Designing a minibinder against a putative tRNA methyltransferase

The target is a eukaryotic protein annotated as a putative tRNA (cytidine(32)/guanosine(34)-2'-O)-methyltransferase, and the sequence used may be a single domain of it.

Target sequence: MSKDKRDIYYRLAKDEGWRARSAYKLLQLDEQYDLFRGVTRAVDLCAAPGSWSQVLSHKLPADAIIISVDLAPMAPLPRVTQIQGDITRKEVADKIIELCHGEMCQLVVCDGAPDVTGVHDLDEYVQAGLVDHAMTLARQILAPGGTFVSKVFRGECLESLLRRNALSFFKTVDISKPDASRASSMECFMVCADYVPEGIPYSKDREVYYSQCGDFRMLDSNRSYPTNFSLCTDSTLIGSSVGTVSERPSTCRNSFTLDFLLRESIDK

The site spans a helical surface that includes target Asp121, Tyr125, Asp132 and His133, and the loops at Asp86–Arg89 and Asp115–Val119. Everything said here about structures and binding comes from computed predictions rather than measurements.

Starting binder sequence: MSKEFSLAEQLRALKRFFQRMAQSPYSRFRKGGKYIISDKVYKALKKLLEKAKENPEEVPEEDIEMLEDVLENSIR

Computed backbone of the complex, before any changes:
């Protein structure tokens, strides 16, 4: 990662007392999506070191319930209840609901990423899995109409995540890259609004809006794309794999099928 | 992402990653003693293994053996 100490957000975080510059990513997402409106119960998944929990504590009403969850410990924050736990475990969801006095949450956020291995395809694949776990937990604790926000990496795994989970349970799904997210990073944020616990029937006509996501050869920012639109439309971009999106061999995809993904979702 | 791990650093990071996976038999990426990874990931790891075997003095033999074990016990 870059060690540029002159990054304006790094300096602003120090000056304004945020634990990390990533606080500005959430602040900018709220500015764009009005995430905090009406929120009295919020959960920060993979919260350590706690900068997103700091944002929530500063922005939400004084009586709001704010819960942070991480495997790693983090320094205490006023107004924030910490759960040291694994977001894949059901007891974490039960504890969150207990701490919320049986009430569901309006906002669940996740800025988590697994430890980097330096093998880009593995790191991208594992990030998609983390988001899948975070969304699975979010679906157990979100109130109808609630919002889920998560860090994602743009790539082939994102399209499967959008089709399988996000569009199945949220009326609107946007992919946004806030200014505080470094342009050189493949990091974006998936903003899933209007949670529908009973599910939404699949439709190839659903669209995902991409905002400020950079210049990809396949995508322009600030427009919507259909759910079946691939981020890779040039055969030369896939190395030895070739073809348009609709003609790509199945061996260029993840090692699991749509039926496998649906079975996992149903079993929950 | 262009500021790179050396070969030794990559294998050490992979070793730590898969050791964490072995501690959690309920991980989505591991079932029944097998690792669930995509074809793209499998090919990337296999290419790295081949590079490590071509440069055995740059990496511990046990890290090469760990990566071999991962690939042999993967579901694609």
């Amino acid at each position: 990662m870059s060690k540029d100490k002159r990054d304006i957000y790094y300096r602003l975080a120090k000056d304004e007392g945020w634990r990390a510059r990533s606080a500005y990513k959430l602040l900018q997402l709220d500015e764009q999506y009005d995430l905090f409106r009406g929120v009295t119960r919020a959960v920060d998944l993979c919260a350590a070191p706690g900068s997103w929990s700091q944002v929530l504590s500063h922005k939400l009403p004084a009586d709001a319930i704010i819960i942070s969850v991480d495997l790693a410990p983090m320094a205490p924050l006023p107004r924030v209840t910490q759960i040291q736990g694994d977001i894949t475990r059901k007891e974490v969801a039960d504890k969150i609901i207990e701490l919320c006095h049986g009430e569901m949450c309006q906002l669940v956020v996740c800025d988590g990423a697994p430890d980097v291995t330096g093998v880009h395809d593995l790191d991208e694949y594992v990030q998609a899995g983390l988001v899948d776990h975070a969304m699975t937990l979010a679906r157990q604790i979100l109130a109808p109409g609630g919002t889920f926000v998560s860090k994602v990496f743009r790539g082939e795994c994102l399209e499967s995540l959008l089709r399988r989970n996000a569009l199945s349970f949220f009326k609107t799904v946007d992919i946004s890259k806030p200014d505080a997210s470094r342009a050189s990073s493949m990091e974006c944020f998936m903003v899933c609004a209007d949670y529908v616990p009973e599910g939404i029937p699949y439709s190839k006509d659903r669209e995902v809006y991409y905002s400020q996501c950079g210049d990809f050869r396949m995508l322009d920012s600030n427009r919507s794309y259909p759910t079946n639109f691939s981020l890779c439309t040039d055969s030369t971009l896939i190395g030895s794999s070739v073809g348009t999106v609709s003609e790509r061999p199945s061996t260029c995809r993840n090692s699991f099928t749509l039926d496998f993904l649906l079975r996992e979702s149903i079993d929950k | 992402m262009s500021k790179e791990f050396s070969l030794a650093e990559q294998l050490r990071a992979l070793k730590r990653f898969f050791q964490r996976m072995a501690q959690s038999p309920y991980s989505r990426f591991r079932k029944g003693g097998k690792y669930i990874i995509s074809d793209k990931v499998y090919k990337a790891l296999k290419k790295l293994l081949e590079k490590a075997k071509e440069n055995p003095e740059e990496v511990p033999e046990e890290d090469i053996e760990m990566l071999e074990d991962v690939l042999e016990n993967s579901i694609r």

This 76-residue minibinder has no reliably predicted pose on the target. Each variant is made from, and compared with, the best design so far, called the template. Substitutions always refer to the binder.

1. Ala13Ile in helix 1, Tyr26Trp in a loop and Lys40Arg in helix 2 together far outperform the starting design in silico. A defined pose appears, with Ile13 against target Asp115 and Thr117, and Trp26 against target Lys90 and Thr136. Arg40 forms a salt bridge with target Asp121 and touches Glu156. The larger hydrophobic side chains plausibly add buried surface, while arginine suits the acidic patch, but their separate contributions are unknown. This variant becomes the template.

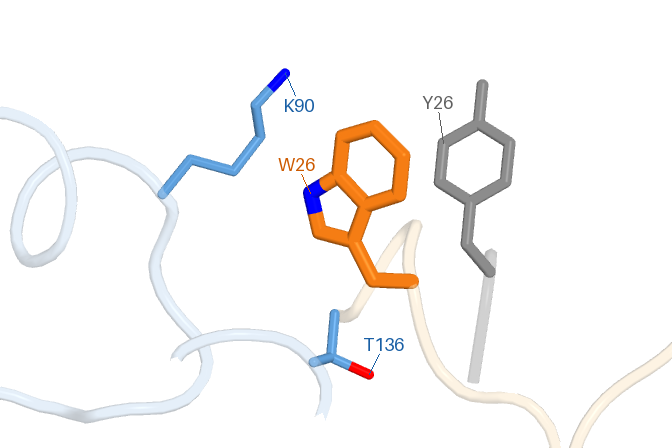
Tyr26Trp near target Lys90 and Thr136, with the old binder laid onto the new pose (old side chain gray, new one orange, target residues blue). In every panel, a dashed line is a polar contact in that particular model; a bond that most other predictions lack is treated as absent in the text.

2. With Gln10Gly, Phe18Asp and Arg20Ala, all in helix 1, the binder is predicted to bind far worse. In the template, Gln10 hydrogen-bonds to the backbone of target Thr117, Phe18 rests on target Tyr125, and Arg20 pairs with target Asp86. The variant cannot be placed with confidence. Removing the polar groups, putting a charge beside an aromatic ring and weakening the helix with glycine could each contribute.

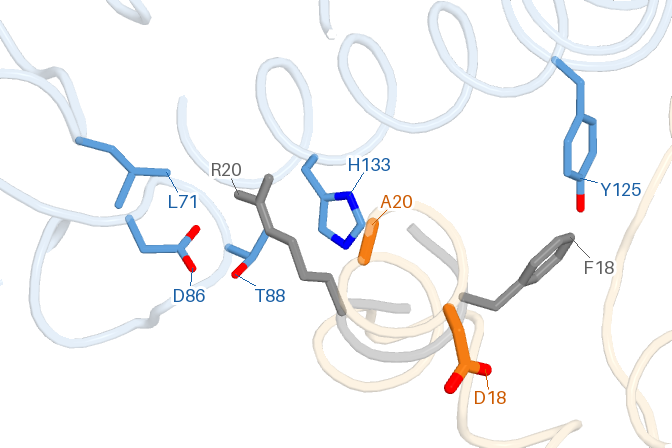
Arg20Ala and Phe18Asp laid onto the template's pose, with target Leu71, Asp86, Thr88, Tyr125 and His133.

3. The variant carrying Phe5His, in the N-terminal loop, and Arg20Phe underperforms in silico. His5 keeps the contacts with target Val116 and Thr117 and gains a hydrogen bond to the Val116 backbone, but loses Gly118. Phe20 gives up the salt bridge with target Asp86 and lies against Thr88 and His133. The pose shifts, and binder Trp26 leaves target Lys90. The new contacts apparently do not make up for the losses.

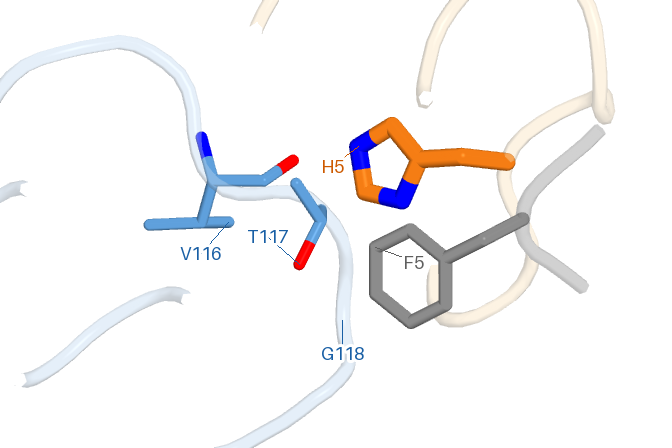
Phe5His beside target Val116, Thr117 and Gly118.

4. Pro25Ala in a loop and Val41Arg in helix 2 give a variant predicted to bind much worse. No dependable pose remains. In the template, Pro25 only grazes target Lys90, whereas Val41 sits against target Tyr125. A long, charged side chain may fit poorly in that hydrophobic spot, although losing proline's rigidity could also matter.

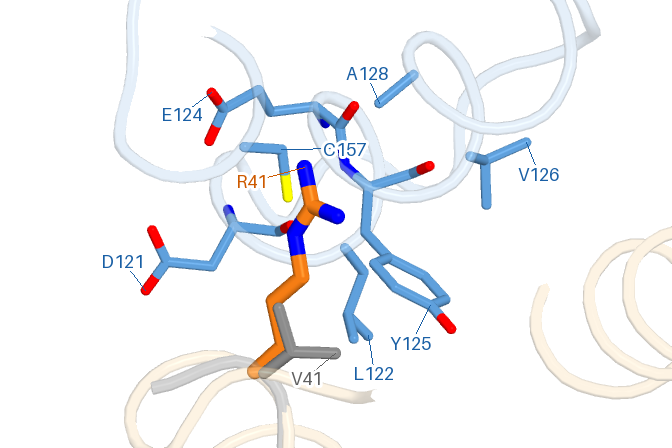
Val41Arg laid onto the template's pose, among target Asp121, Leu122, Glu124, Tyr125, Val126, Ala128 and Cys157.

5. The lone loop substitution Ile36Met underperforms by a wide margin in silico. Both residues hydrogen-bond to target Tyr125 through their backbone, yet the binder adopts a different pose. That contact does not explain the result. Branched isoleucine may support the loop's shape better than flexible methionine.

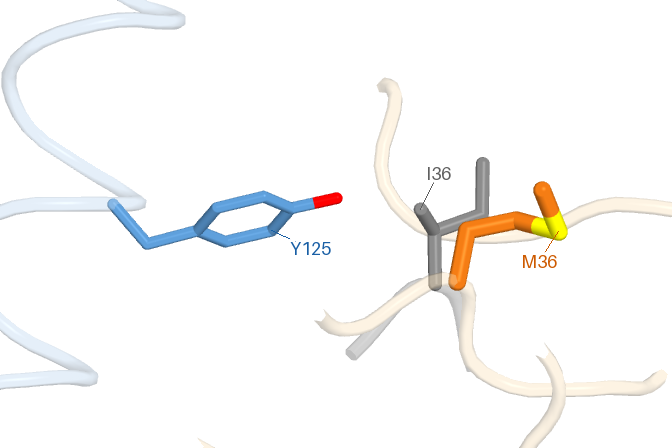
Ile36Met near target Tyr125, with the old binder laid onto the new pose.

6. Combining Ile13Val with the loop substitution Ser24Val leads to far worse predicted binding. The shorter Val13 still touches target Thr117 but no longer Asp115. Ser24 hydrogen-bonds to target His133, while Val24 lacks the hydroxyl and makes no lasting contact. The pose changes, and either loss could be responsible.

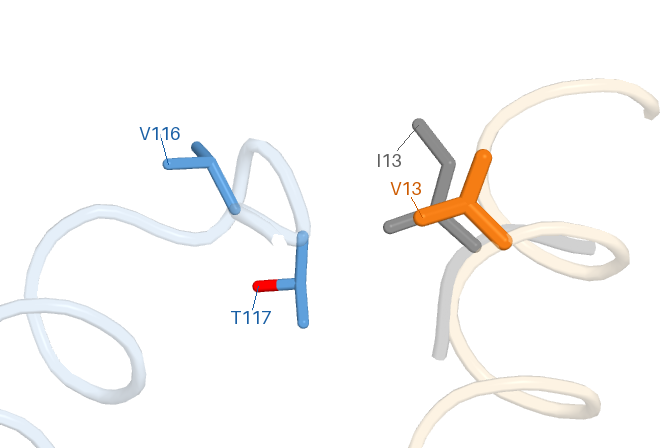
Ile13Val near target Val116 and Thr117, with the old binder laid onto the new pose.

7. Arg28Leu, in a loop, is predicted to bind worse than the template. Arg28 lies against target Asp132 and Asn165, hydrogen-bonding to the first through its backbone and also to the second. Leu28 instead touches target His133, in a different pose. A purely hydrophobic side chain seems ill suited to these polar partners.

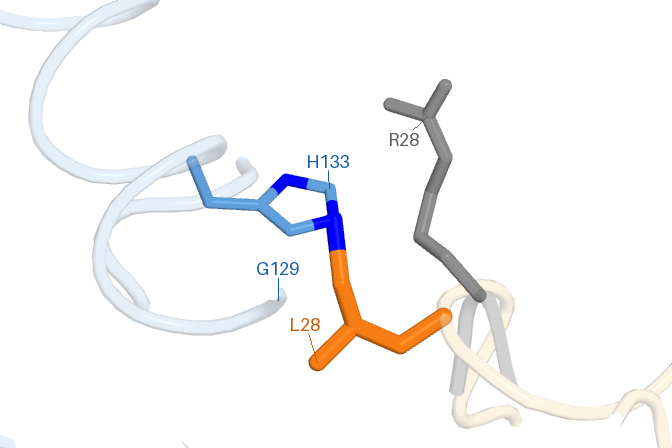
Arg28Leu near target Gly129 and His133, with the old binder laid onto the new pose.

8. The loop substitutions Pro25Asp and Ile37Met jointly outperform the template in silico. Where proline only brushes target Lys90, Asp25 forms a salt bridge with target Arg89 and hydrogen-bonds to the Lys90 backbone. Its own backbone, now carrying the amide hydrogen that proline lacks, bonds with that of target Thr88. These gains seem to outweigh the like charge of nearby target Glu91. Met37 rests on target Tyr125 just as isoleucine does, so Asp25 is the likelier cause, though it is not tested alone. Both are carried into the new template.

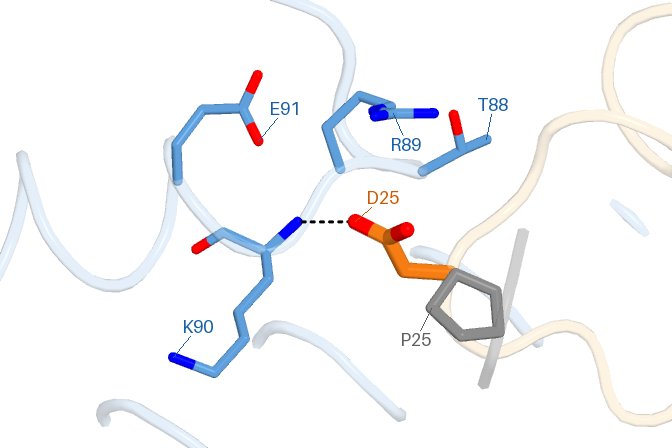
Pro25Asp beside target Thr88, Arg89, Lys90 and Glu91.

9. Arg28Ser, on its own, is predicted to bind better. In the current template, Arg28 hydrogen-bonds to target Asn165 and the Arg164 backbone, but brings its positive charge close to target Arg139. Serine gives up those bonds, keeps the backbone hydrogen bond to target Asp132 and adds one from its side chain. Leucine also removes the charge yet fares worse in variant 7, so the benefit probably depends on a small polar group engaging Asp132. Ser28 joins the template.

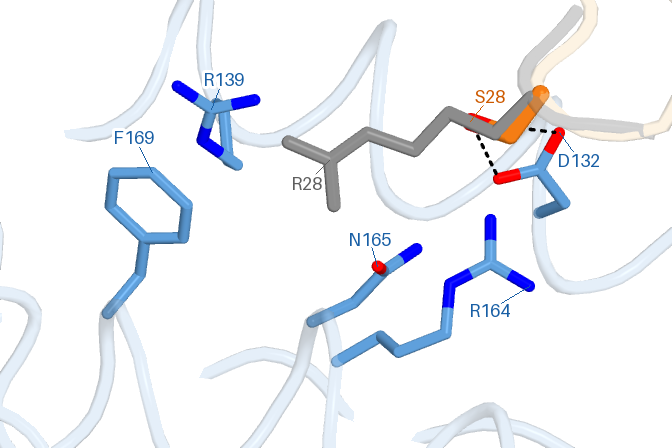
Arg28Ser with target Asp132, Arg139, Arg164, Asn165 and Phe169.

10. A variant with Ile13Arg, Arg20Val and Val41Ile greatly underperforms in silico. Arg13 hydrogen-bonds to the backbone of target Val116 and still touches Thr117, but loses Asp115. Val20 forfeits the salt bridge with target Asp86. Ile41 extends its contacts from target Tyr125 to Asp121 and Leu122, within a different pose. As in variants 2 and 3, replacing Arg20 accompanies a decline, though never as the only substitution.

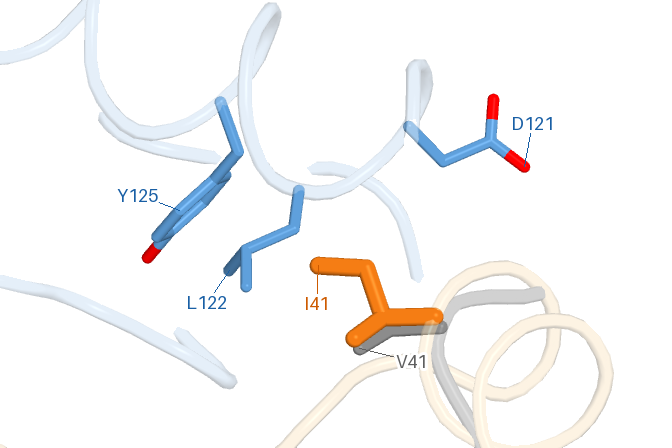
Val41Ile near target Asp121, Leu122 and Tyr125, with the old binder laid onto the new pose.

11. Predicted binding is far worse with Ser2Leu near the N-terminus, Phe29Tyr in a loop and Arg40Leu. Position 2 stays clear of the target. Tyr29 retains phenylalanine's contacts with target Tyr125, Ala128 and Gly129 but loses Asp132. Leu40 cannot form a salt bridge and hardly reaches target Asp121. The pose shifts, bringing binder Leu45 onto target Leu122. A hydrophobe facing the acid, or an added hydroxyl on the packed ring, may be the cause.

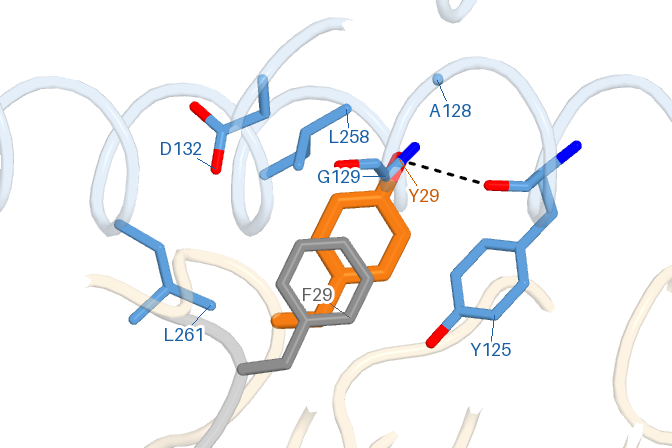
Phe29Tyr with target Tyr125, Ala128, Gly129, Asp132, Leu258 and Leu261.

12. Gly32Glu in a loop and Lys43Arg in helix 2 leave predicted binding about the same. Neither position makes steady contact with the target, before or after. The salt bridge between binder Arg40 and target Asp121 disappears without evident cost, so its loss alone probably does not explain variant 11. The template is unchanged.

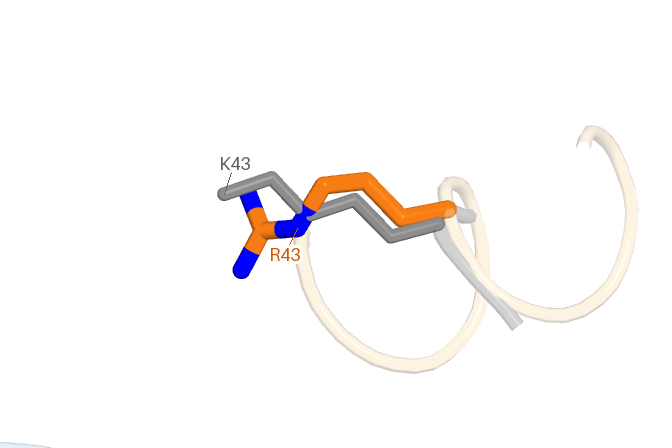
Lys43Arg, with no target residue close enough to be drawn.

13. Phe29Ile roughly matches the template in silico. Isoleucine keeps the contact with target Tyr125 but not those with Ala128, Gly129 and Asp132. Binder Gln23 and Ser28 lose their backbone hydrogen bonds to target Arg89 and Asp132, respectively, and the Arg40 salt bridge also goes. Binder Met21 and Trp26 meanwhile settle against target His133, which may compensate. The template keeps Phe29.

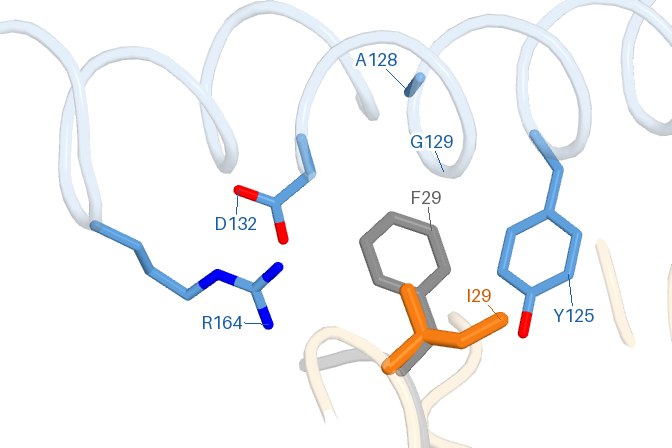
Phe29Ile with target Tyr125, Ala128, Gly129, Asp132 and Arg164.

14. Met21Gln in helix 1 and Glu61Gln in helix 3 make little difference to predicted binding. Position 21 trades a glancing contact with target Tyr125 for equally faint ones with Gly129 and His133, and position 61 remains off the interface. Neither substitution is kept.

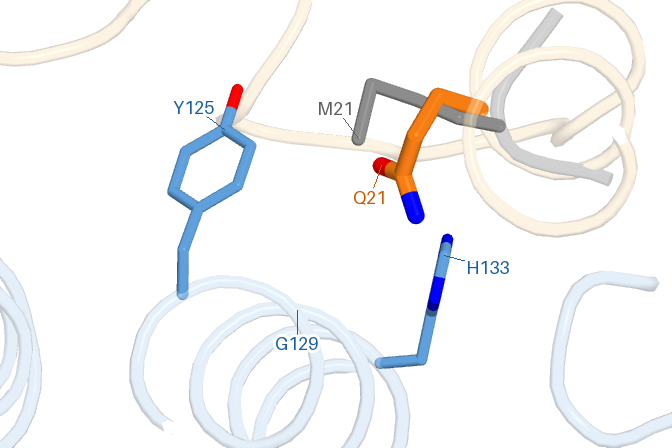
Met21Gln near target Tyr125, Gly129 and His133.

The best design overall is variant 9, which carries Ala13Ile, Pro25Asp, Tyr26Trp, Arg28Ser, Ile37Met and Lys40Arg. It is predicted to bind far better than the starting design, with a confidently modelled interface.

Final binder sequence: MSKEFSLAEQLRILKRFFQRMAQSDWSSFRKGGKYIMSDRVYKALKKLLEKAKENPEEVPEEDIEMLEDVLENSIR

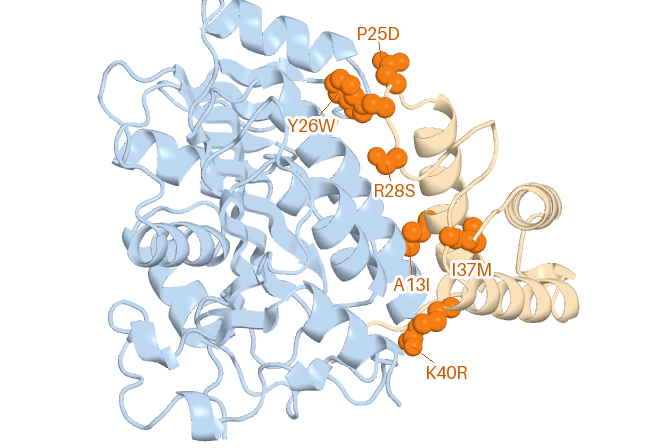
The final complex, with the target pale blue, the binder pale orange and the side chains that differ from the start as orange spheres.

The predictions favor a hydrophobic core around target Tyr125, supplied by binder Phe17, Phe18, Phe29, Met37 and Val41, with isoleucine tolerated at 29. Binder Phe5, Gln10, Ile13 and Leu14 cover the target loop around Thr117, while the large ring of Trp26 lies between the target's Thr88–Lys90 stretch and Thr136, Leu137 and Gln140.

Around this core, the favored side chains match their polar partners: binder Arg20 for target Asp86, Ser24 for His133, Asp25 for Arg89, Ser28 for Asp132 and Arg40 for Asp121, although that last salt bridge appears dispensable. The clearest substitutions to avoid, each tested alone, are leucine at binder position 28 and methionine at 36. Combined substitutions also caution against charges at 18 or 41, replacing Ile13, and stripping the polar groups from 10, 20, 24 or 40. The changes tried at peripheral positions 21, 32, 43 and 61 offer no predicted gain.